# Mutating a nanobody against a helix-turn-helix protein

The target was a helix-turn-helix type 11 domain-containing protein from Candidatus Roizmanbacteria.

Target sequence: MVTNTARKIQEYLIVHKQVTSKQLSEYLGISRQALFRHLPKLLAEGKIGKIGKPPVVFYQPPQRTYGREPVGNN

Starting nanobody: QVQLVESGGGLVQAGGSLRLSCAASGITFSHYFMAWYRQDPGKQRALVARITYFGLTEYDDSVKGRFTISRDNAKNTVHLQMNSLKPEDTAVYYCNAYNLDDERDYWGQGTQVTVSS

Predicted complex (target, then binder):
């Protein structure tokens, strides 16, 4: 079962695409230190992605297609 | 087992309003992004509006300010309030549920929206 915090991170990234840890911590209402306890698990599980190097690091959804076209006609 | 049932489509005059509803069953609603897509003849389905479990929304630019997506997690329903309708909004509208964890999509059968000039 995914925690509410982990789910909120995933949802935010899907909607806003590329965001910083500051933007995530502000959205969640937690410190960046607290946020960094959640991010490694999500990265390791492939639930979110990361691009760039310090000091310019962005978090993003994993590379996949959401709401894919169904096969054939209805 | 999973079932999405759309309702609320029909014929309406330009400038009018419709409210589409989608009732979902057989899913754990909290695990799903809900969305409305439209399909024009000969085209692929296109996203109109999406809402996450915690209420984040995304809209196609052509409907911003006119359409509002909402969900009731207790009742397993999602709605699309369509205001200021234009003839170009004419399409079949589909309810979609996307499971973020297993990446599966579910679709309703579609409801026709026709906007006359």
């Amino acid at each position: 079962m995914v925690t509410n915090t982990a789910r909120k991170i995933q949802e935010y990234l899907i909607v806003h695409k590329q965001v910083t840890s500051k933007q995530l911590s502000e959205y969640l209402g937690i410190s960046r230190q607290a946020l960094f306890r959640h991010l490694p698990k999500l990265l390791a599980e492939g639930k979110i992605g990361k691009i760039g190097k310090p000091p310019v690091v962005f978090y993003q959804p994993p590379q996949r297609t959401y709401g894919r076209e169904p096969v054939g006609n209805n | 087992q999973v079932q999405l049932v759309e309702s609320g489509g029909g014929l309406v005059q330009a400038g009018g309003s419709l409210r589409l509803s989608c009732a979902a069953s057989g899913i754990t609603f909290s695990h799903y992004f809900m969305a409305w897509y439209r399909q024009d003849p000969g085209k692929q389905r296109a996203l109109v509006a999406r809402i996450t479990y915690f209420g984040l929304t995304e809209y196609d630019d052509s409907v911003k300010g006119r359409f509002t997506i909402s969900r009731d997690n207790a009742k397993n329903t999602v709605h699309l309030q369509m205001n200021s309708l234009k003839p170009e909004d004419t399409a079949v509208y589909y309810c979609n549920a996307y499971n973020l964890d297993d990446e599966r999509d579910y679709w309703g059968q579609g409801t026709q929206v026709t906007v006359s000039s």

The site centred on a target helix presenting charged Arg7 and Glu11 beside hydrophobic Ile14 and Val15. The nanobody's CDR2 loop surrounded target Glu11, while CDR3 reached target Arg7, Arg64 and Tyr66. Numbering is sequential along each chain.

All structures and binding effects here were computed, not measured. Each mutant was made from, and compared with, the best design so far, called the reference.

## S30D, L56Y and E103D

These mutations made predicted binding weaker. Binder Leu56 had rested against target Glu11, Tyr12, Val15 and Tyr27, and Glu103 had paired with target Arg64. The mutant could not be placed reliably, so crowding by tyrosine and the shorter reach of aspartate remained only possible causes.

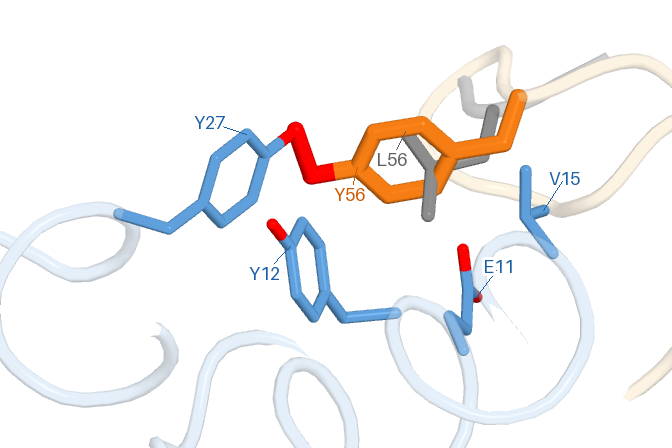
L56Y beside target Glu11, Tyr12, Val15 and Tyr27, with the old side chain gray, the new orange and target residues blue. The close-ups each come from a single predicted structure, whose polar contacts are dashed; the text follows the consensus of the predictions, so the two can differ.

## F33A and T57I

This variant was predicted to bind far better and became the reference. In CDR1, alanine gave up the packing of Phe33 against target Glu11 and Ile14, while position 57 still only grazed target Val15. The nanobody shifted, bringing Arg50 and Tyr98 onto target Ile14 and the Leu100 backbone into a hydrogen bond with target Gln10. Removing the ring may have allowed closer seating, although neither mutation was tested alone.

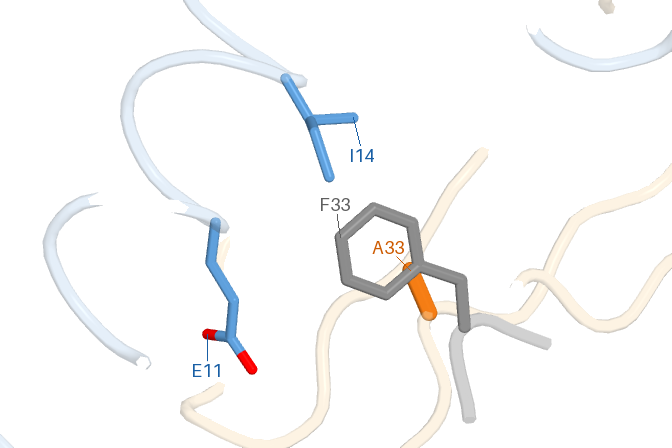
F33A beside target Glu11 and Ile14.

## S30D, E58D and L100Q

Predicted affinity was severely compromised, and no dependable pose emerged. Binder Glu58 had formed a salt bridge with target Lys17, and Leu100 had packed against target Gln10 and Glu11. Shortening the first and making the second polar could have weakened both contacts.

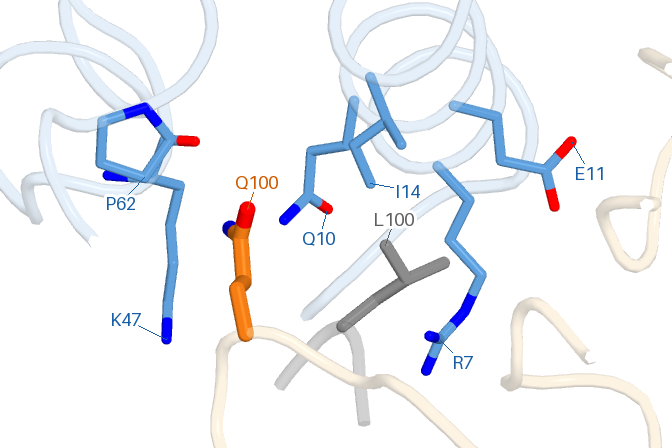
L100Q overlaid on the reference pose, near target Arg7, Gln10, Glu11 and Ile14.

## Y98N and D105T

This CDR3 pair weakened modelled binding. Asparagine lost the aromatic packing of Tyr98 against target Ile14 and Tyr66. Neutral threonine lost the Asp105 salt bridge to target Arg68 and hydrogen bond to the target Gly67 backbone. The pose shifted, and a new salt bridge from Asp101 to target Lys47 apparently did not compensate.

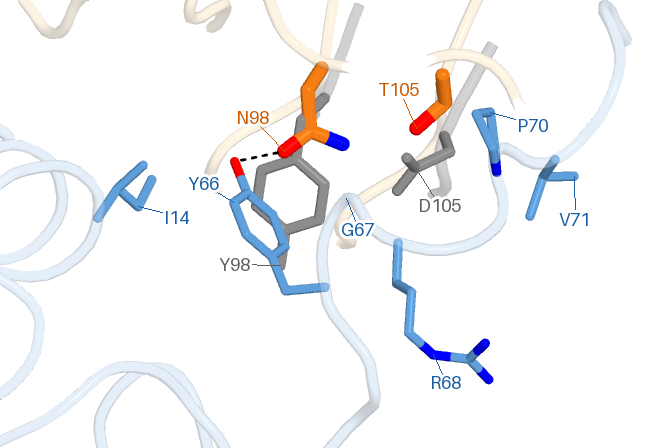
Y98N and D105T with target Ile14, Tyr66, Gly67 and Arg68.

## L56I and L100I

The double isoleucine variant was predicted to bind far worse. Both side chains kept their packing partners, but position 100 lost its backbone hydrogen bond to target Gln10. Binder Arg50 also left target Ile14, and Glu58 lost its bridge to target Lys17. Branching nearer the backbone may have disturbed the surrounding fit.

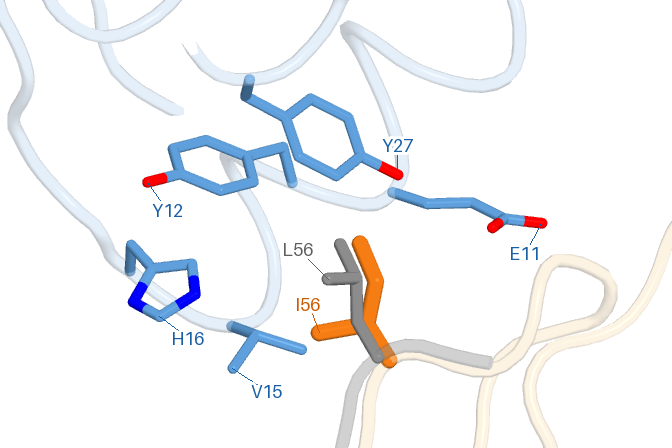
L56I among target Glu11, Tyr12, Val15 and Tyr27.

## R50K and F54M

These CDR2 mutations made computed binding much weaker and left the pose uncertain. Binder Arg50 had lain against target Ile14, and Phe54 against target Asn4, Lys8 and Glu11. Both replacements exchanged a flat group for a flexible chain, suggesting that preserving charge or hydrophobicity was insufficient.

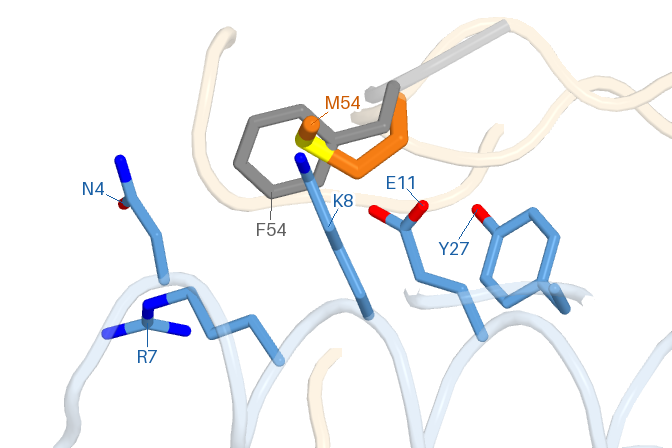
F54M overlaid on the reference pose, near target Asn4, Arg7, Lys8 and Glu11.

## E58F, R104L and D105Y

This mutant bound worse in the prediction. Removing the two binder acids erased salt bridges to target Lys17 and Arg68. In the shifted pose, Tyr105 met target Pro70, but Phe58 and Leu104 scarcely reached the target, probably a poor exchange for two charge pairs.

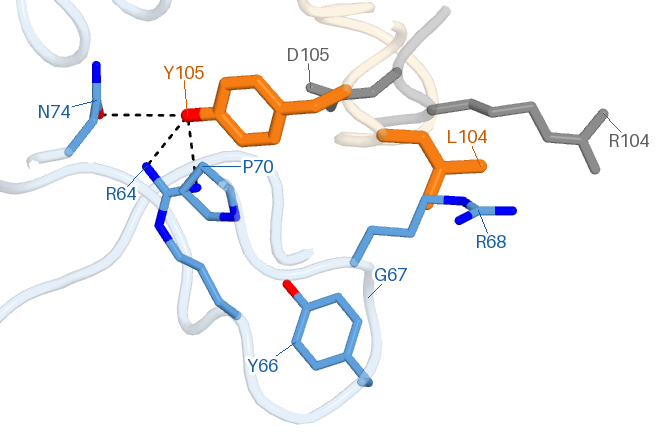
R104L and D105Y with target Gly67, Arg68 and Pro70.

## S30Y and F54H

Expected affinity was essentially unaltered, so neither mutation was kept. Binder Tyr30 engaged target Arg7, while neighbouring His31 stopped packing there. His54 retained ring packing and added hydrogen bonds to target Asn4 and Glu11. Gains and losses may have cancelled.

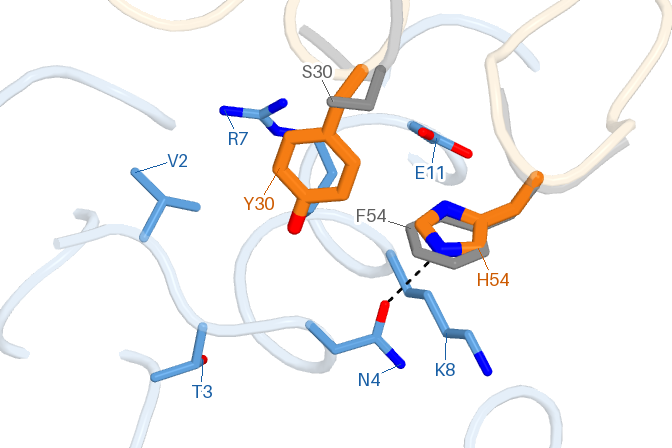
S30Y and F54H with target Asn4, Arg7, Lys8 and Glu11.

## Y53R and Y98S

Replacing these tyrosines made predicted binding much weaker, with no trustworthy pose. Binder Tyr53 had bonded to target Glu11 through its backbone, whereas Tyr98 had covered target Ile14 and Tyr66. Serine was probably too small to do likewise, though Arg53 may also have contributed.

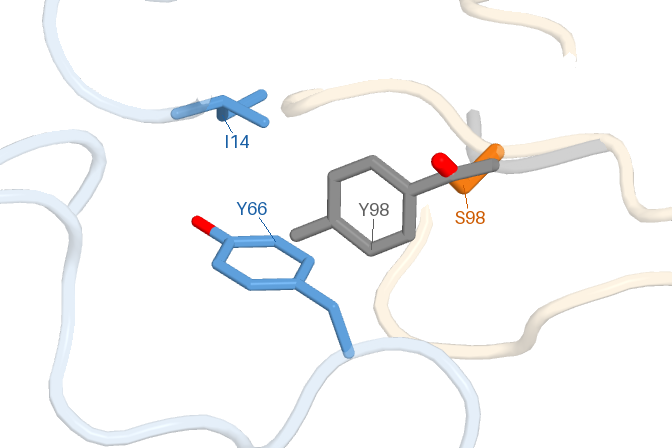
Y98S overlaid on the reference pose, near target Ile14 and Tyr66.

## L56M and E58D

This variant was modelled as binding far worse. Binder Met56 kept the same partners as leucine, but Asp58 lost the salt bridge to target Lys17. An acid one methylene too short was the simplest explanation, although an effect of methionine could not be excluded.

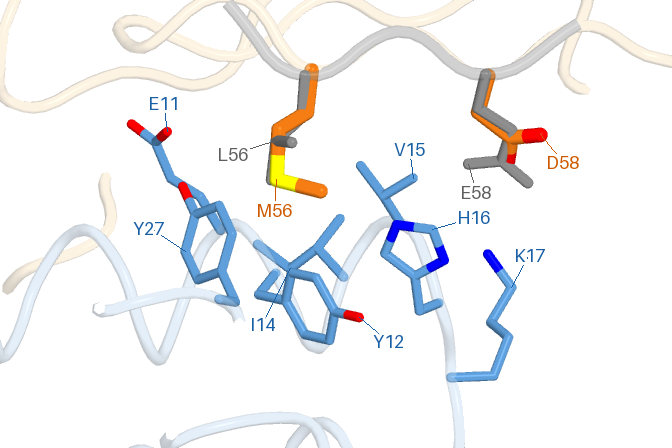
L56M and E58D with target Tyr12, Val15, Lys17 and Tyr27.

## T52S and D105T

Computed affinity fell sharply, and the complex could not be modelled confidently. Binder Thr52 had both packed against and hydrogen-bonded to target Glu11; serine kept the hydroxyl but lacked the methyl that perhaps positioned it. D105T removed the charge that had paired with target Arg68.

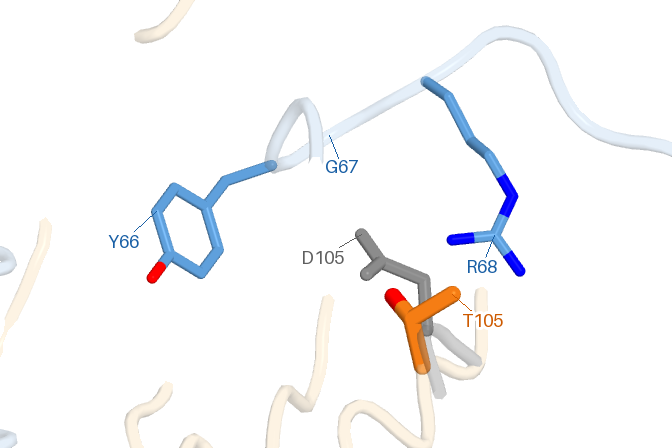
D105T overlaid on the reference pose, near target Tyr66, Gly67 and Arg68.

## H31N, N96D and L100K

Together these greatly weakened predicted binding, leaving no reliable pose. Binder His31 had hydrogen-bonded to target Arg7, Leu100 had lain along the helix, and Asn96 had made no stable contact. Lysine at position 100 might have been repelled by target Arg7, but the cause remained unresolved.

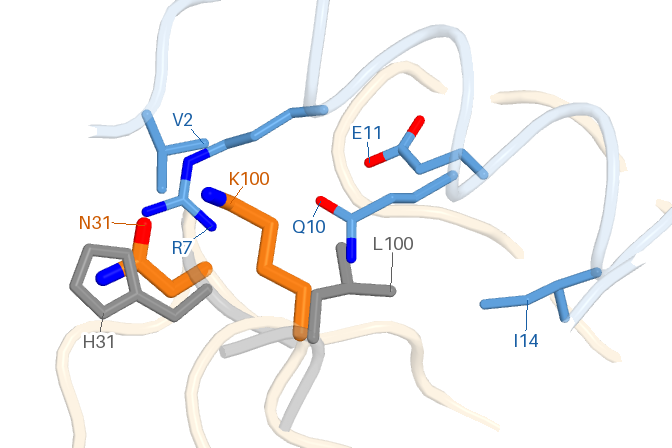
H31N and L100K overlaid on the reference pose, near target Arg7, Gln10 and Glu11.

## S30R and A33V

This CDR1 variant was predicted to bind better and became the reference. Where Ser30 had only brushed target Arg7, the longer Arg30 hydrogen-bonded to target Asn4. Val33 just reached target Ile14, perhaps filling space without the bulk of phenylalanine. Elsewhere, framework Arg45 met target Glu69, and Asp105 gained contacts with target Gly67 and Arg68.

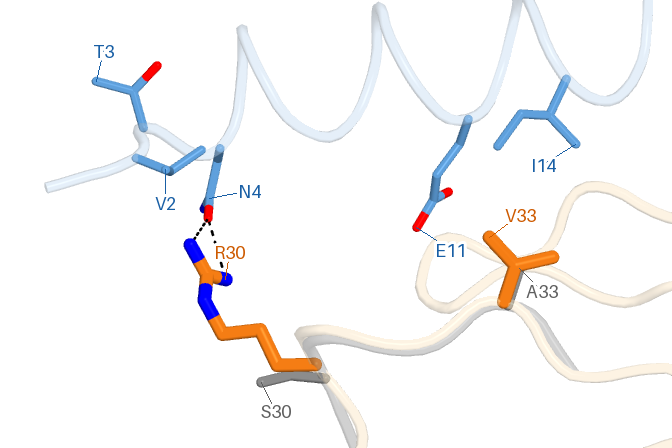
S30R and A33V with target Asn4, Glu11 and Ile14.

## Y53F and F54H

Modelled affinity was about unchanged, and the reference stood. Binder His54 added a hydrogen bond to target Glu11, but position 53 lost its backbone bond to that residue, and Arg30 lost its bond to target Asn4. The exchange appeared roughly even.

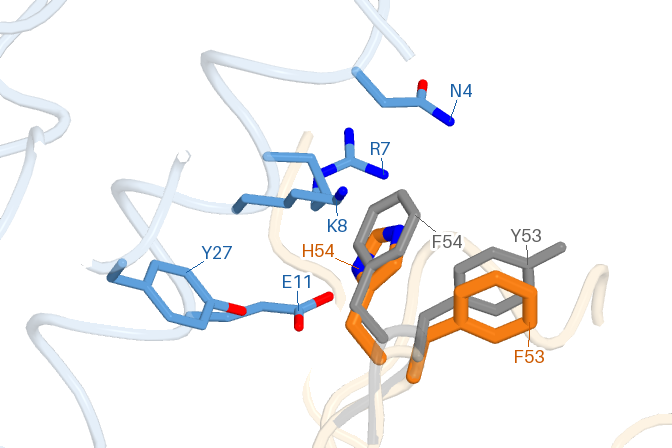
Y53F and F54H with target Asn4, Lys8, Glu11 and Tyr27.

## Y53F, F54H and E103L

These mutations made predicted binding stronger, and all were carried forward. Binder Glu103 had only skirted target Gly46, Lys47 and Pro62, whereas leucine packed against that lysine, plausibly along its hydrocarbon stem. His54 hydrogen-bonded to target Asn4 and Glu11, while Phe53 made little contact. Because the previous mutant differed only at position 103, the gain could be assigned to E103L in this background.

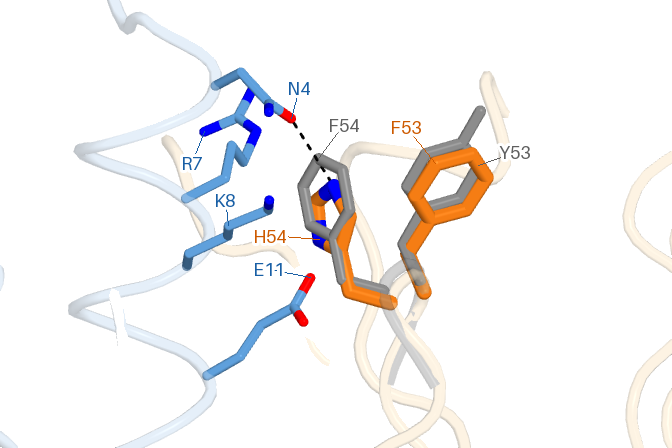
Y53F and F54H with target Asn4, Arg7, Lys8 and Glu11.

## E58D and L100R

This mutant was expected to bind far worse and gave no convincing pose. Aspartate again shortened the binder's partner for target Lys17. Arginine put a positive charge where Leu100 had packed against target Arg7 and Gln10, possibly causing repulsion.

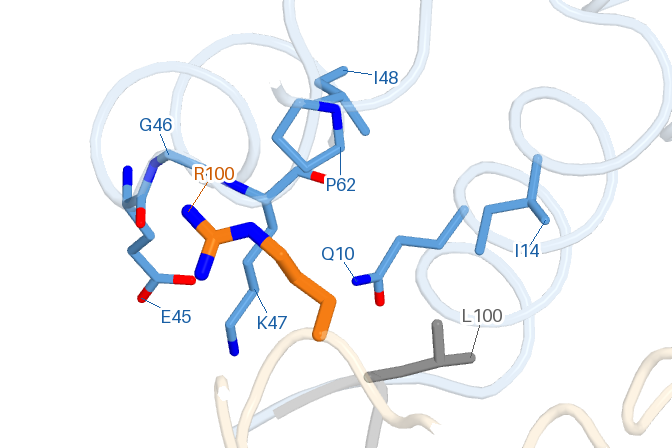
L100R overlaid on the reference pose, near target Gln10, Ile14 and Lys47.

## L103E and D105Y

Predicted affinity was compromised. Binder Glu103 took over the salt bridge from Asp105 to target Arg64, giving up the packing against target Lys47, while Tyr105 lay on target Pro70. The pose shifted and both Val33 and Tyr98 left target Ile14, which may explain the decline.

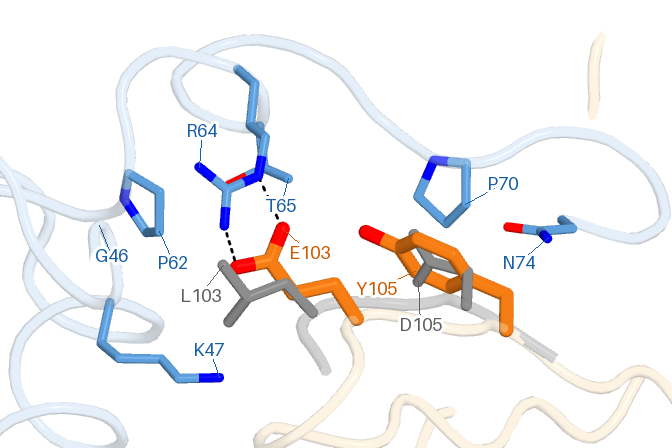
L103E and D105Y with target Lys47, Arg64 and Pro70.

## The resulting design

The best design carried S30R, F33V, Y53F, F54H, T57I and E103L. It was predicted to bind far better than the starting nanobody, with a confidently modelled interface.

Final sequence: QVQLVESGGGLVQAGGSLRLSCAASGITFRHYVMAWYRQDPGKQRALVARITFHGLIEYDDSVKGRFTISRDNAKNTVHLQMNSLKPEDTAVYYCNAYNLDDLRDYWGQGTQVTVSS

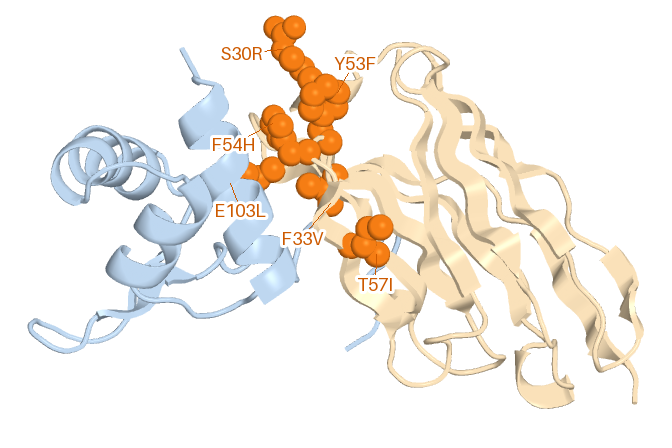
The final complex, with the target pale blue, the nanobody pale orange and side chains that differ from the start as orange spheres.

## What the target wants from a binder

The predictions favored a CDR2 that held target Glu11 with Thr52 and a ring, phenylalanine or histidine, at position 54. Binder Leu56 covered target Tyr12, Val15 and Tyr27, and Glu58 had the length to reach target Lys17. Around target Ile14, they favored a small hydrophobic residue at binder position 33, alongside Arg50 and Tyr98. In CDR3, they favored leucines at 100 and 103, with aspartates at 101 and 105 facing the target's basic residues.

The changes to avoid were shortening Glu58, replacing Leu56 or Leu100, shrinking Tyr98 and neutralizing Asp105. Each repeatedly accompanied weaker predicted binding, although always in combination with other mutations.